Substitutions in an antibody Fv designed against SrrA

Target, the bacterial transcriptional regulatory protein SrrA: MAPATERPTILVVDDSEQTRVMLTGYLEAQNFRVLTAVNGREGLELAQQHRPQLIVMDLVMPEKDGHEALDALAASPDTQEIPVIIISGKGSRLDQVLSYDKGAYFYLEKPFDLKLIVQRARELIPTEEV

Starting Fv: VH: QVQLVQSGAEVKKPGASVKVSCKASGYTFTGLLMHWVRQAPGQGLEWMGYIVPYDDVTKYNEKFKGKATMTSDTSASTAYMELSSLRSDDTAVYYCARGKGRRRKYFAYWGQGTTVTVSS VL: DIVMTQSPSTLSASVGDRVTITCKASQSIDDNLAWYQQKPGKAPKLLISDASTLQSGVPSRFSGSGSGTEFTLTISSLQPDDFATYFCQQYLGYPFTFGQGTKLEIK

A model of the two together, with the target as the first chain:
Amino acid sequence: MAPATERPTILVVDDSEQTRVMLTGYLEAQNFRVLTAVNGREGLELAQQHRPQLIVMDLVMPEKDGHEALDALAASPDTQEIPVIIISGKGSRLDQVLSYDKGAYFYLEKPFDLKLIVQRARELIPTEEV
Amino acid sequence: QVQLVQSGAEVKKPGASVKVSCKASGYTFTGLLMHWVRQAPGQGLEWMGYIVPYDDVTKYNEKFKGKATMTSDTSASTAYMELSSLRSDDTAVYYCARGKGRRRKYFAYWGQGTTVTVSS
Amino acid sequence: DIVMTQSPSTLSASVGDRVTITCKASQSIDDNLAWYQQKPGKAPKLLISDASTLQSGVPSRFSGSGSGTEFTLTISSLQPDDFATYFCQQYLGYPFTFGQGTKLEIK
């Protein structure tokens, strides 16, 4: 018997509680399951354990920044295919290019439009039933 | 299945420009980088750069800055590369290519190639 | 730029031979190396990634080895279909660079 289809899971990685609460509320209202992490290390652990369909991740975080996290996600077969949207208040063009060099799908500067996050999620998360 | 279908061969005079297209199917076009690679007659392969569809972000091999301009049209799932101020040494086959995934930096999928010939 | 140097430039061999093609990087690239086969008039075909990982659908007579600066592509028993030019590519850093190619000619 095939398992029941669950809502697509999005992992939000950001050290700001305000950002995590805002994204969680919006994304859950759009019928996504949301997990949250406060830093890159926790984000990596949750990605490996839960294999979310999408990661939305802040670039600047304590303990493991977003570029270090992108490298780590790429190094594991369990997580290397998970699409990542980078969000950042840092604003550097060099950080944007480096994020793309490291395999980010999209890069959004804070403040960002929450509708754009949902649009990107729907483009990146398969909706077909097997 | 992933397919990259390029525009047909072009014959151009020195000083002209040419725009090569690469139409993608079988995957989400905006989700992955599109790379361009050239091969001069009888020679090896040269990576020219990539484009991030949707954001218009590009990275060029320094050798091709000012020569190549990469763009995309997400509504048509098509990447473009324009070569300007053509010279005879721009004669080559130009390929679009894509990695196996967003973080795989080797090219699992290739277009059939577009031959650009620059002659007087 | 990371320079990739292949040897030999041309290799003549008979069906059934074991052949080895070498690729040397100007600096360590760890295992960030791919091998491609290209037949005349065709796009390159990916054979090996990560120095030694055989791609799906590629015959098992192909194998890759090496790490750091020296890498080999081996064909354990050459077949007529293996006539082609072979390229290595590093992807440790931008710009990505390719070897100049090894043309394998079958007698």

Every structure and outcome described here comes from computational prediction, not measurement. Residues are numbered sequentially along each chain.

The site centres on a target helix carrying Tyr100 and Asp101, the loop after it (Gly103 to Tyr105) and a second loop at Gln80 to Ile82. Heavy CDR-H2 covers the helix, heavy CDR-H3 reaches both loops, and light Tyr94 rests against target Asp101. The starting Fv is the first lead.

Variant 1. Heavy Lys59Arg changes a salt-bridge partner of target Asp101. Heavy Arg103Ser shortens a residue that lies against target Ala74 and Gly103 and hydrogen-bonds to the backbone of Gln80, Ile82 and Lys102. The pair is inferior by the score. No reliable pose emerges; serine's short reach is a plausible cause, but neither substitution is isolated.

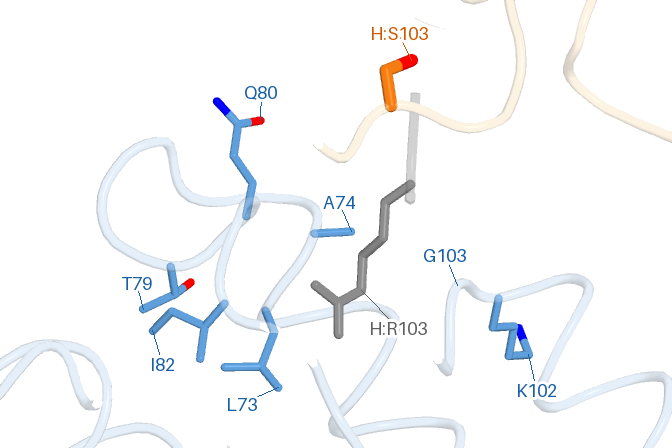
Heavy Arg103Ser overlaid on the earlier pose near target Ala74, Gln80 and Ile82, with the old side chain gray, the new one orange and target residues blue. Each close-up shows one of several predicted models, with close polar atoms joined by dashes; the text counts only contacts that most of the models share.

Variant 2. Heavy Arg103Ile alone replaces the same backbone-binding arginine. By the score, it is inferior to the current lead. Isoleucine finds no lasting contact, and heavy Arg104 and Lys105 lose their links to target Glu81 and Asp101, although hydrogen bonds form to target Arg93 and Ala104. A shorter, branched side chain probably cannot reach between the target loops.

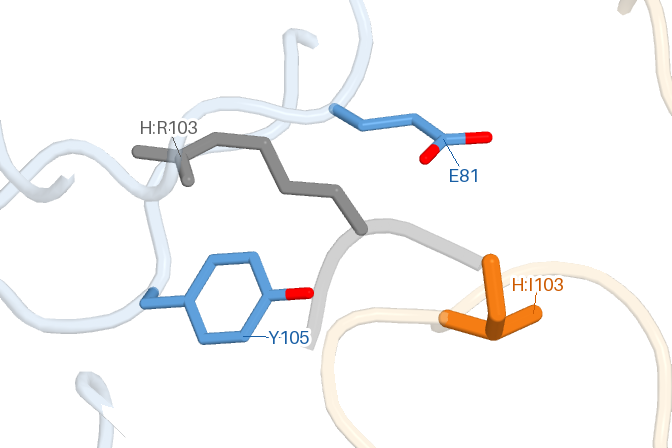
Heavy Arg103Ile near target Glu81 and Tyr105, with the old binder overlaid on the new pose.

Variant 3. Heavy Leu33His places a polar ring where leucine grazes target Tyr100. The result is inferior by the score. The complex cannot be placed with confidence; histidine may fit poorly beside the tyrosine.

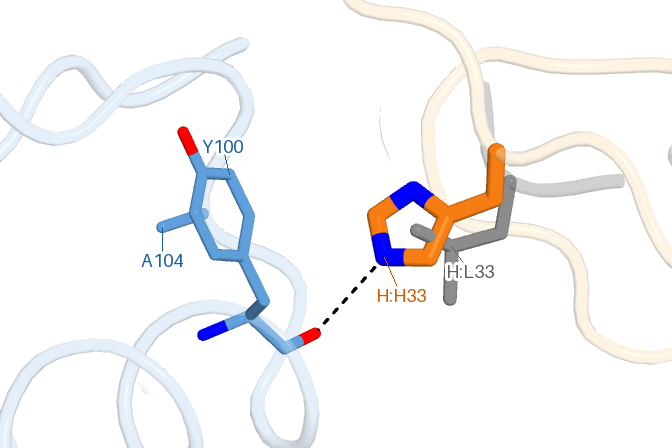
Heavy Leu33His with target Tyr100 and Ala104.

Variant 4. Heavy Val52Leu adds a carbon to a side chain that sits against target Tyr100. This proves far inferior by the score. The pose is uncertain, but since both residues are hydrophobic, size or shape is the likely problem.

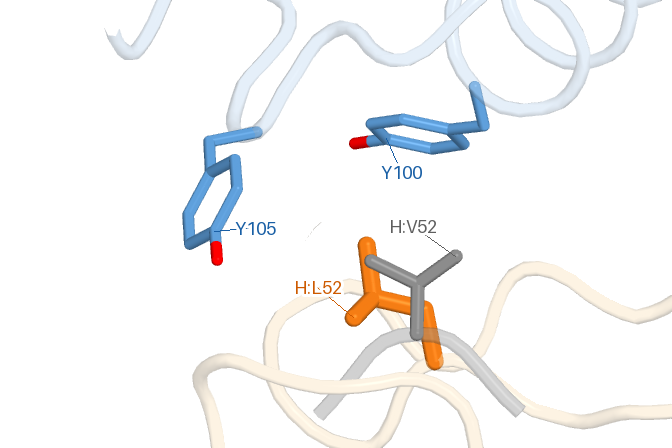
Heavy Val52Leu with target Tyr100 and Tyr105.

Variant 5. Heavy Val57Met lengthens a residue that contacts target Gln96 and Tyr100. It is far inferior to the current lead by the score. No dependable pose results, perhaps because flexible methionine disturbs a close fit against the helix.

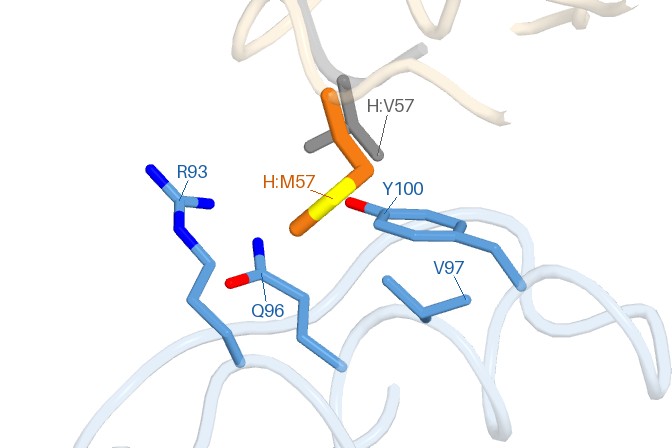
Heavy Val57Met with target Arg93, Gln96, Val97 and Tyr100.

Variant 6. Heavy Leu32Arg, Val57Glu, Arg103Trp and Arg104Ile come together. Leu32 has no regular partner, Val57 meets the target helix, Arg103 spans the loops, and Arg104 forms a salt bridge with target Glu81. The combination is far inferior by the score. With several contact residues changed and no trustworthy pose, the cause cannot be assigned.

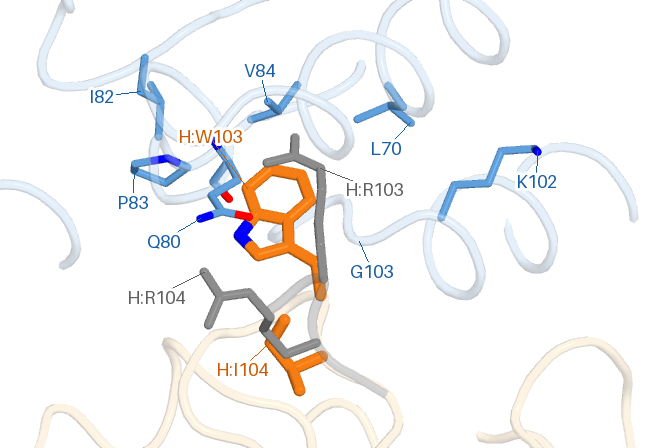
Heavy Arg103Trp and Arg104Ile overlaid on the earlier pose near target Gln80, Ile82 and Gly103.

Variant 7. Heavy Arg102Pro replaces an arginine lying against target Gly103 and Tyr105. Superior by the score, it becomes the current lead. Proline keeps the Gly103 contact, and heavy Tyr54 gains one with target Leu116. The ring may stiffen CDR-H3 in a suitable shape, and it removes one charge from a very basic loop.

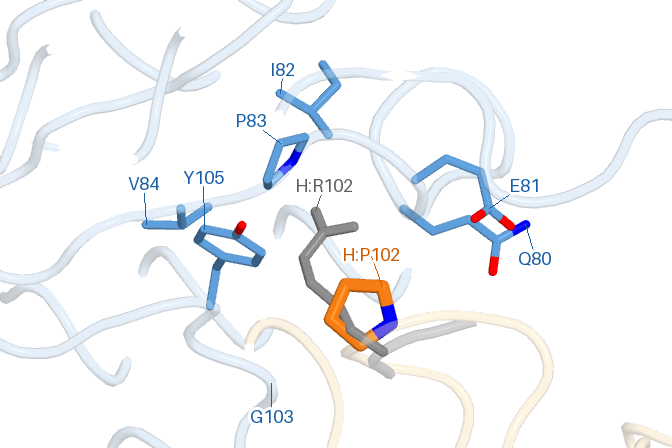
Heavy Arg102Pro with target Glu81, Gly103 and Tyr105.

Variant 8. Heavy Gly101Thr adds a side chain where glycine only brushes target Glu81. The variant is superior by the score and is carried forward. Threonine lightly touches target Glu81 and Tyr105, while contacts elsewhere with target Glu123, Leu116 and the Gly103 backbone disappear. The contacts do not explain the gain; reduced loop flexibility might.

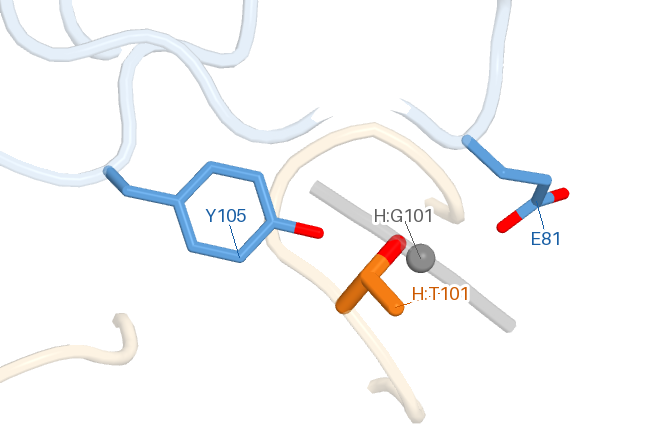
Heavy Gly101Thr with target Glu81 and Tyr105.

Variant 9. Heavy Gly31Val and Leu32His alter CDR-H1, where the glycine skims target Tyr105 and Phe106 and the leucine has no stable contact. By the score the pair is superior, and both are kept. Val31 settles against target Tyr105 and Leu124, while His32 stays unengaged. Elsewhere, heavy Lys59 gains target Val97, and heavy Arg103 trades target Ala74 and Ile82 for Tyr105. Valine's hydrophobic contact plausibly helps, though it is not tested alone.

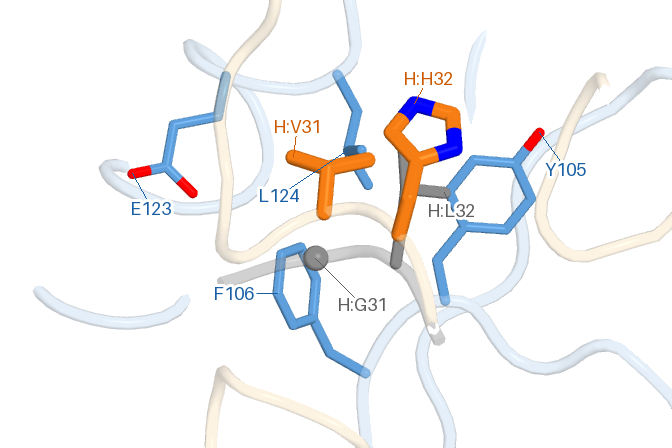
Heavy Gly31Val and Leu32His with target Tyr105, Phe106, Glu123 and Leu124.

Variant 10. Heavy Val52Leu, at the contact with target Tyr100, is paired with heavy Lys100Leu, at a position with no persistent contact. The outcome is far inferior by the score. No reliable pose is found, and variant 4 suggests that Leu52 is enough to account for this.

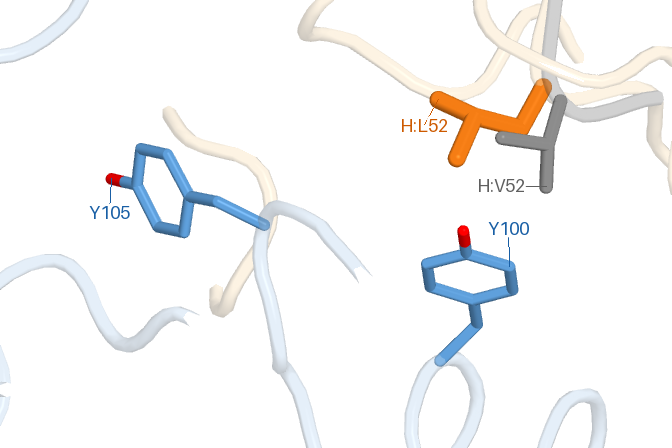
Heavy Val52Leu beside target Tyr100 and Tyr105.

Variant 11. Heavy Gly99Leu joins light Asn32Lys, Leu92Ser and Phe96Leu; none of the old residues consistently touches the target. The set is superior by the score and becomes the current lead. The new residues also stay clear, but heavy Pro102 recovers target Gly103, lost in variant 9, and heavy Arg103 returns to target Ala74 and Ile82. The effect is presumably indirect, perhaps through support of CDR-H3.

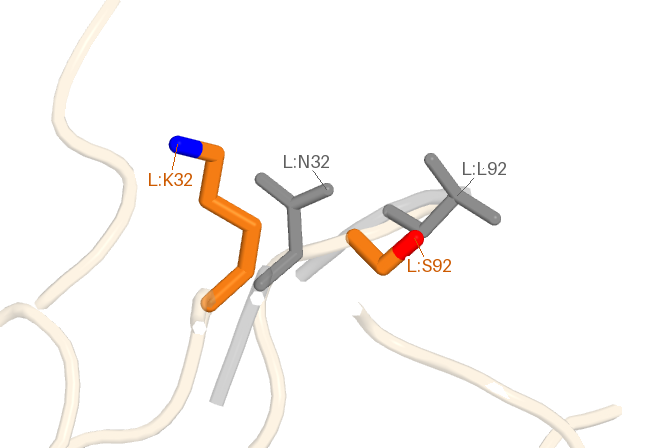
Light Asn32Lys and Leu92Ser, with no target residue near enough to draw.

Variant 12. Light Asp31Asn neutralises a residue without a regular target partner. It is about level by the score and is not kept. Asparagine likewise finds no partner, suggesting that this charge matters little.

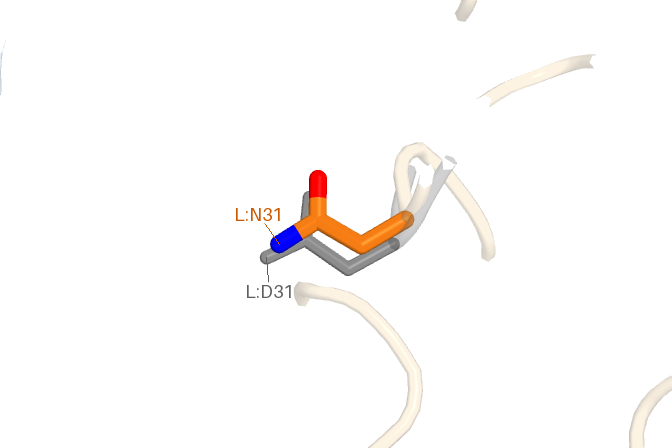
Light Asp31Asn, with no target residue near enough to draw.

Variant 13. Heavy Val31Gly and Thr101Gly restore two glycines, alongside heavy Val52Pro and Asp56Gly. In the current lead, Val31 contacts target Tyr105, Phe106 and Glu123, Thr101 grazes target Glu81 and Tyr105, Val52 meets target Tyr100, and Asp56 is unengaged. The variant is inferior by the score. Gly31 keeps only glancing contacts; Pro52 still meets target Tyr100, but heavy Val57 no longer does. Lost packing and looser loops may both contribute.

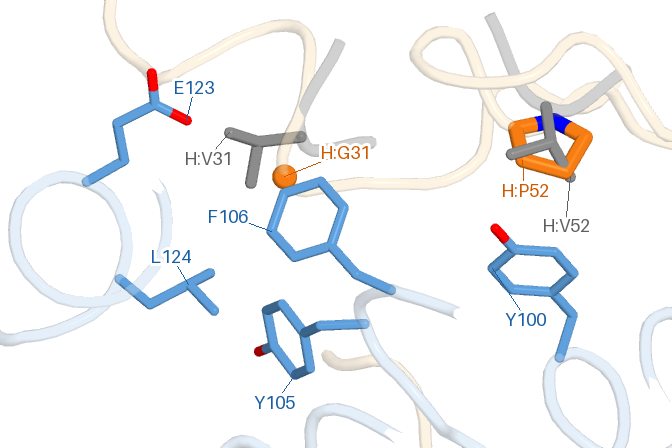
Heavy Val31Gly and Val52Pro with target Tyr100, Tyr105, Phe106 and Glu123.

Variant 14. Heavy Val52Leu is now made alone in the current lead, where valine still lies against target Tyr100. By the score it is far inferior. Leucine keeps that contact, but heavy Val31 loses target Tyr105. The extra bulk may push neighbouring parts of the interface out of register.

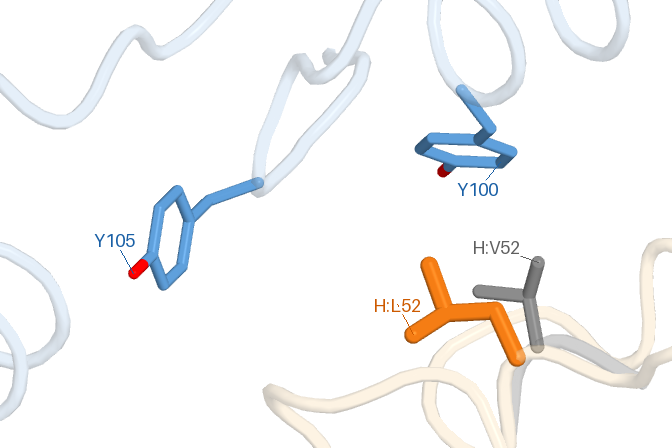
Heavy Val52Leu near target Tyr100 and Tyr105.

Variant 15. Heavy Leu33Ala, Pro53Thr, Asp55Asn and Lys100Leu are combined. Leu33 grazes target Tyr100, Asp55 rests on it and hydrogen-bonds to it and to target Gln96, and the other two have no lasting contact. This variant is superior by the score and is adopted. Of the new residues, only Asn55 engages the target, keeping those hydrogen bonds. Heavy Tyr54 gives up packing against target Leu108 and Arg120 to lie on target Tyr100, hydrogen-bonding to it and to the target Tyr107 backbone. Removing the proline or trimming Leu33 may permit this shift.

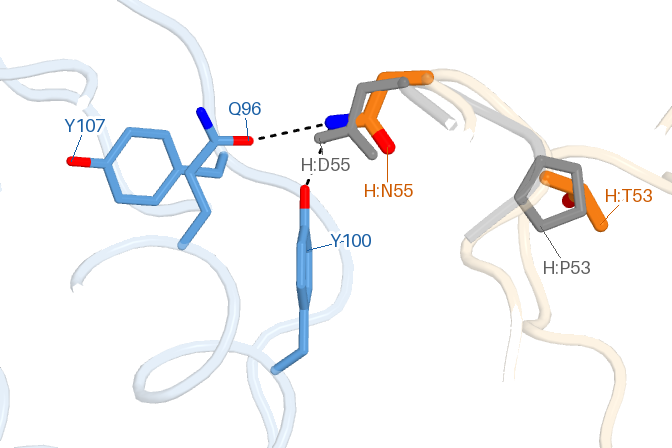
Heavy Asp55Asn and Pro53Thr with target Gln96, Tyr100 and Tyr107.

Variant 16. Heavy Thr28Tyr, Tyr54Val and Val57Asp accompany light Tyr94Asn. Thr28 brushes target Glu123, Tyr54 engages target Tyr100, Phe106 and Tyr107, Val57 meets target Tyr100, and light Tyr94 covers target Asp101. The result is far inferior by the score. Tyr28 contacts Glu123 and Asn94 hydrogen-bonds to Asp101, but Val54 keeps only Phe106, Asp57 merely skims the helix, and heavy Asn55 loses its bond to target Tyr100. Uncovering that tyrosine is the likeliest cause.

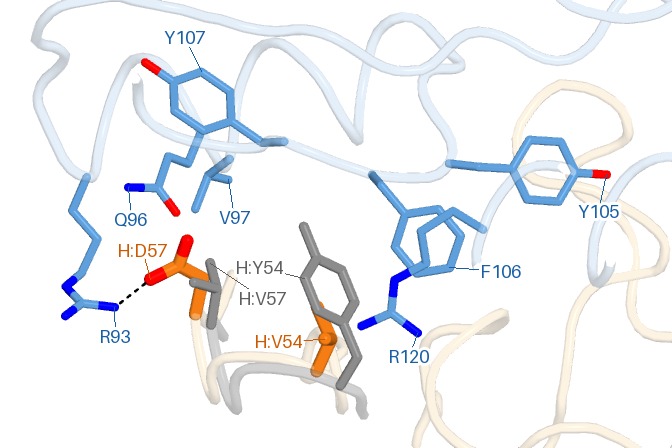
Heavy Tyr54Val and Val57Asp with target Gln96, Val97, Phe106 and Tyr107.

Variant 17. Heavy Arg103Met and Lys105Thr replace residues that hydrogen-bond to the target backbone, the arginine at Gln80 and Ile82 and the lysine at Asp101. The pair is comparable by the score, so the current lead stays. Those bonds vanish, but methionine lies against target Leu73, Ala74, Gln80 and Gly103, while heavy His32 gains target Tyr105 and heavy Arg104 gains target Gln80. The added packing appears to offset the loss.

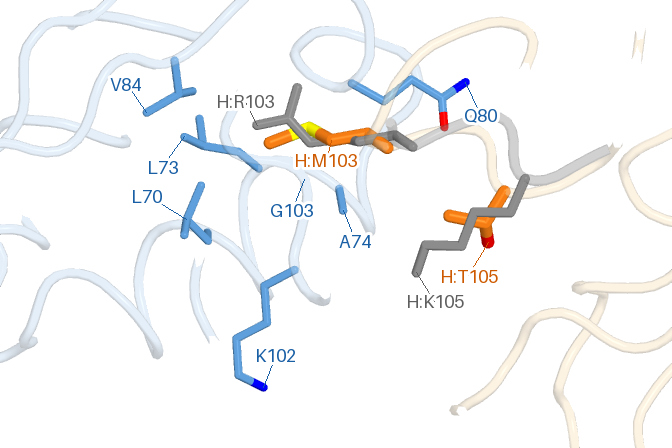
Heavy Arg103Met and Lys105Thr with target Leu73, Ala74, Gln80 and Gly103.

The best design is variant 15, which is far superior to the start by the score and has a confidently predicted interface. It carries heavy Gly31Val, Leu32His, Leu33Ala, Pro53Thr, Asp55Asn, Gly99Leu, Lys100Leu, Gly101Thr and Arg102Pro, with light Asn32Lys, Leu92Ser and Phe96Leu.

Final Fv: VH: QVQLVQSGAEVKKPGASVKVSCKASGYTFTVHAMHWVRQAPGQGLEWMGYIVTYNDVTKYNEKFKGKATMTSDTSASTAYMELSSLRSDDTAVYYCARLLTPRRKYFAYWGQGTTVTVSS VL: DIVMTQSPSTLSASVGDRVTITCKASQSIDDKLAWYQQKPGKAPKLLISDASTLQSGVPSRFSGSGSGTEFTLTISSLQPDDFATYFCQQYSGYPLTFGQGTKLEIK

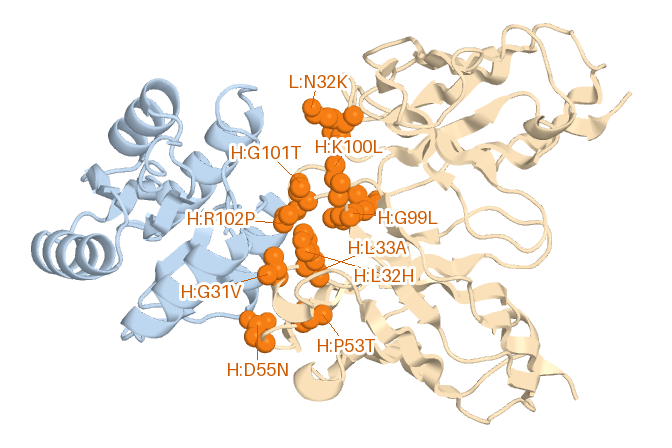
The final complex, with the target pale blue, the binder pale orange and side chains that differ from the start as orange spheres.

The predictions favor a binder that closely surrounds target Tyr100, using compact valines at heavy 52 and 57, tyrosines at heavy 50 and 54, and a hydrogen-bonding side chain at heavy 55. Target Asp101 is met by a hydrogen bond from heavy Tyr50, a salt bridge from heavy Lys59 and the ring of light Tyr94, although none is tested singly. A small hydrophobic residue at heavy 31 appears to suit target Tyr105.

In heavy CDR-H3, the predictions favor Thr101 and Pro102, probably for restraining the loop, followed by a long, unbranched residue at 103 that reaches target Ala74 and Gln80. Arginine serves there, as does methionine when paired with Lys105Thr. Heavy Arg104 supplies the charge opposite target Glu81.

The clearest substitutions to avoid are leucine at heavy 52 and methionine at heavy 57, followed by histidine at heavy 33 and isoleucine at heavy 103. Acidic residues at heavy 57 and loss of the heavy Tyr54 ring also look unfavorable, though that evidence comes only from combined substitutions.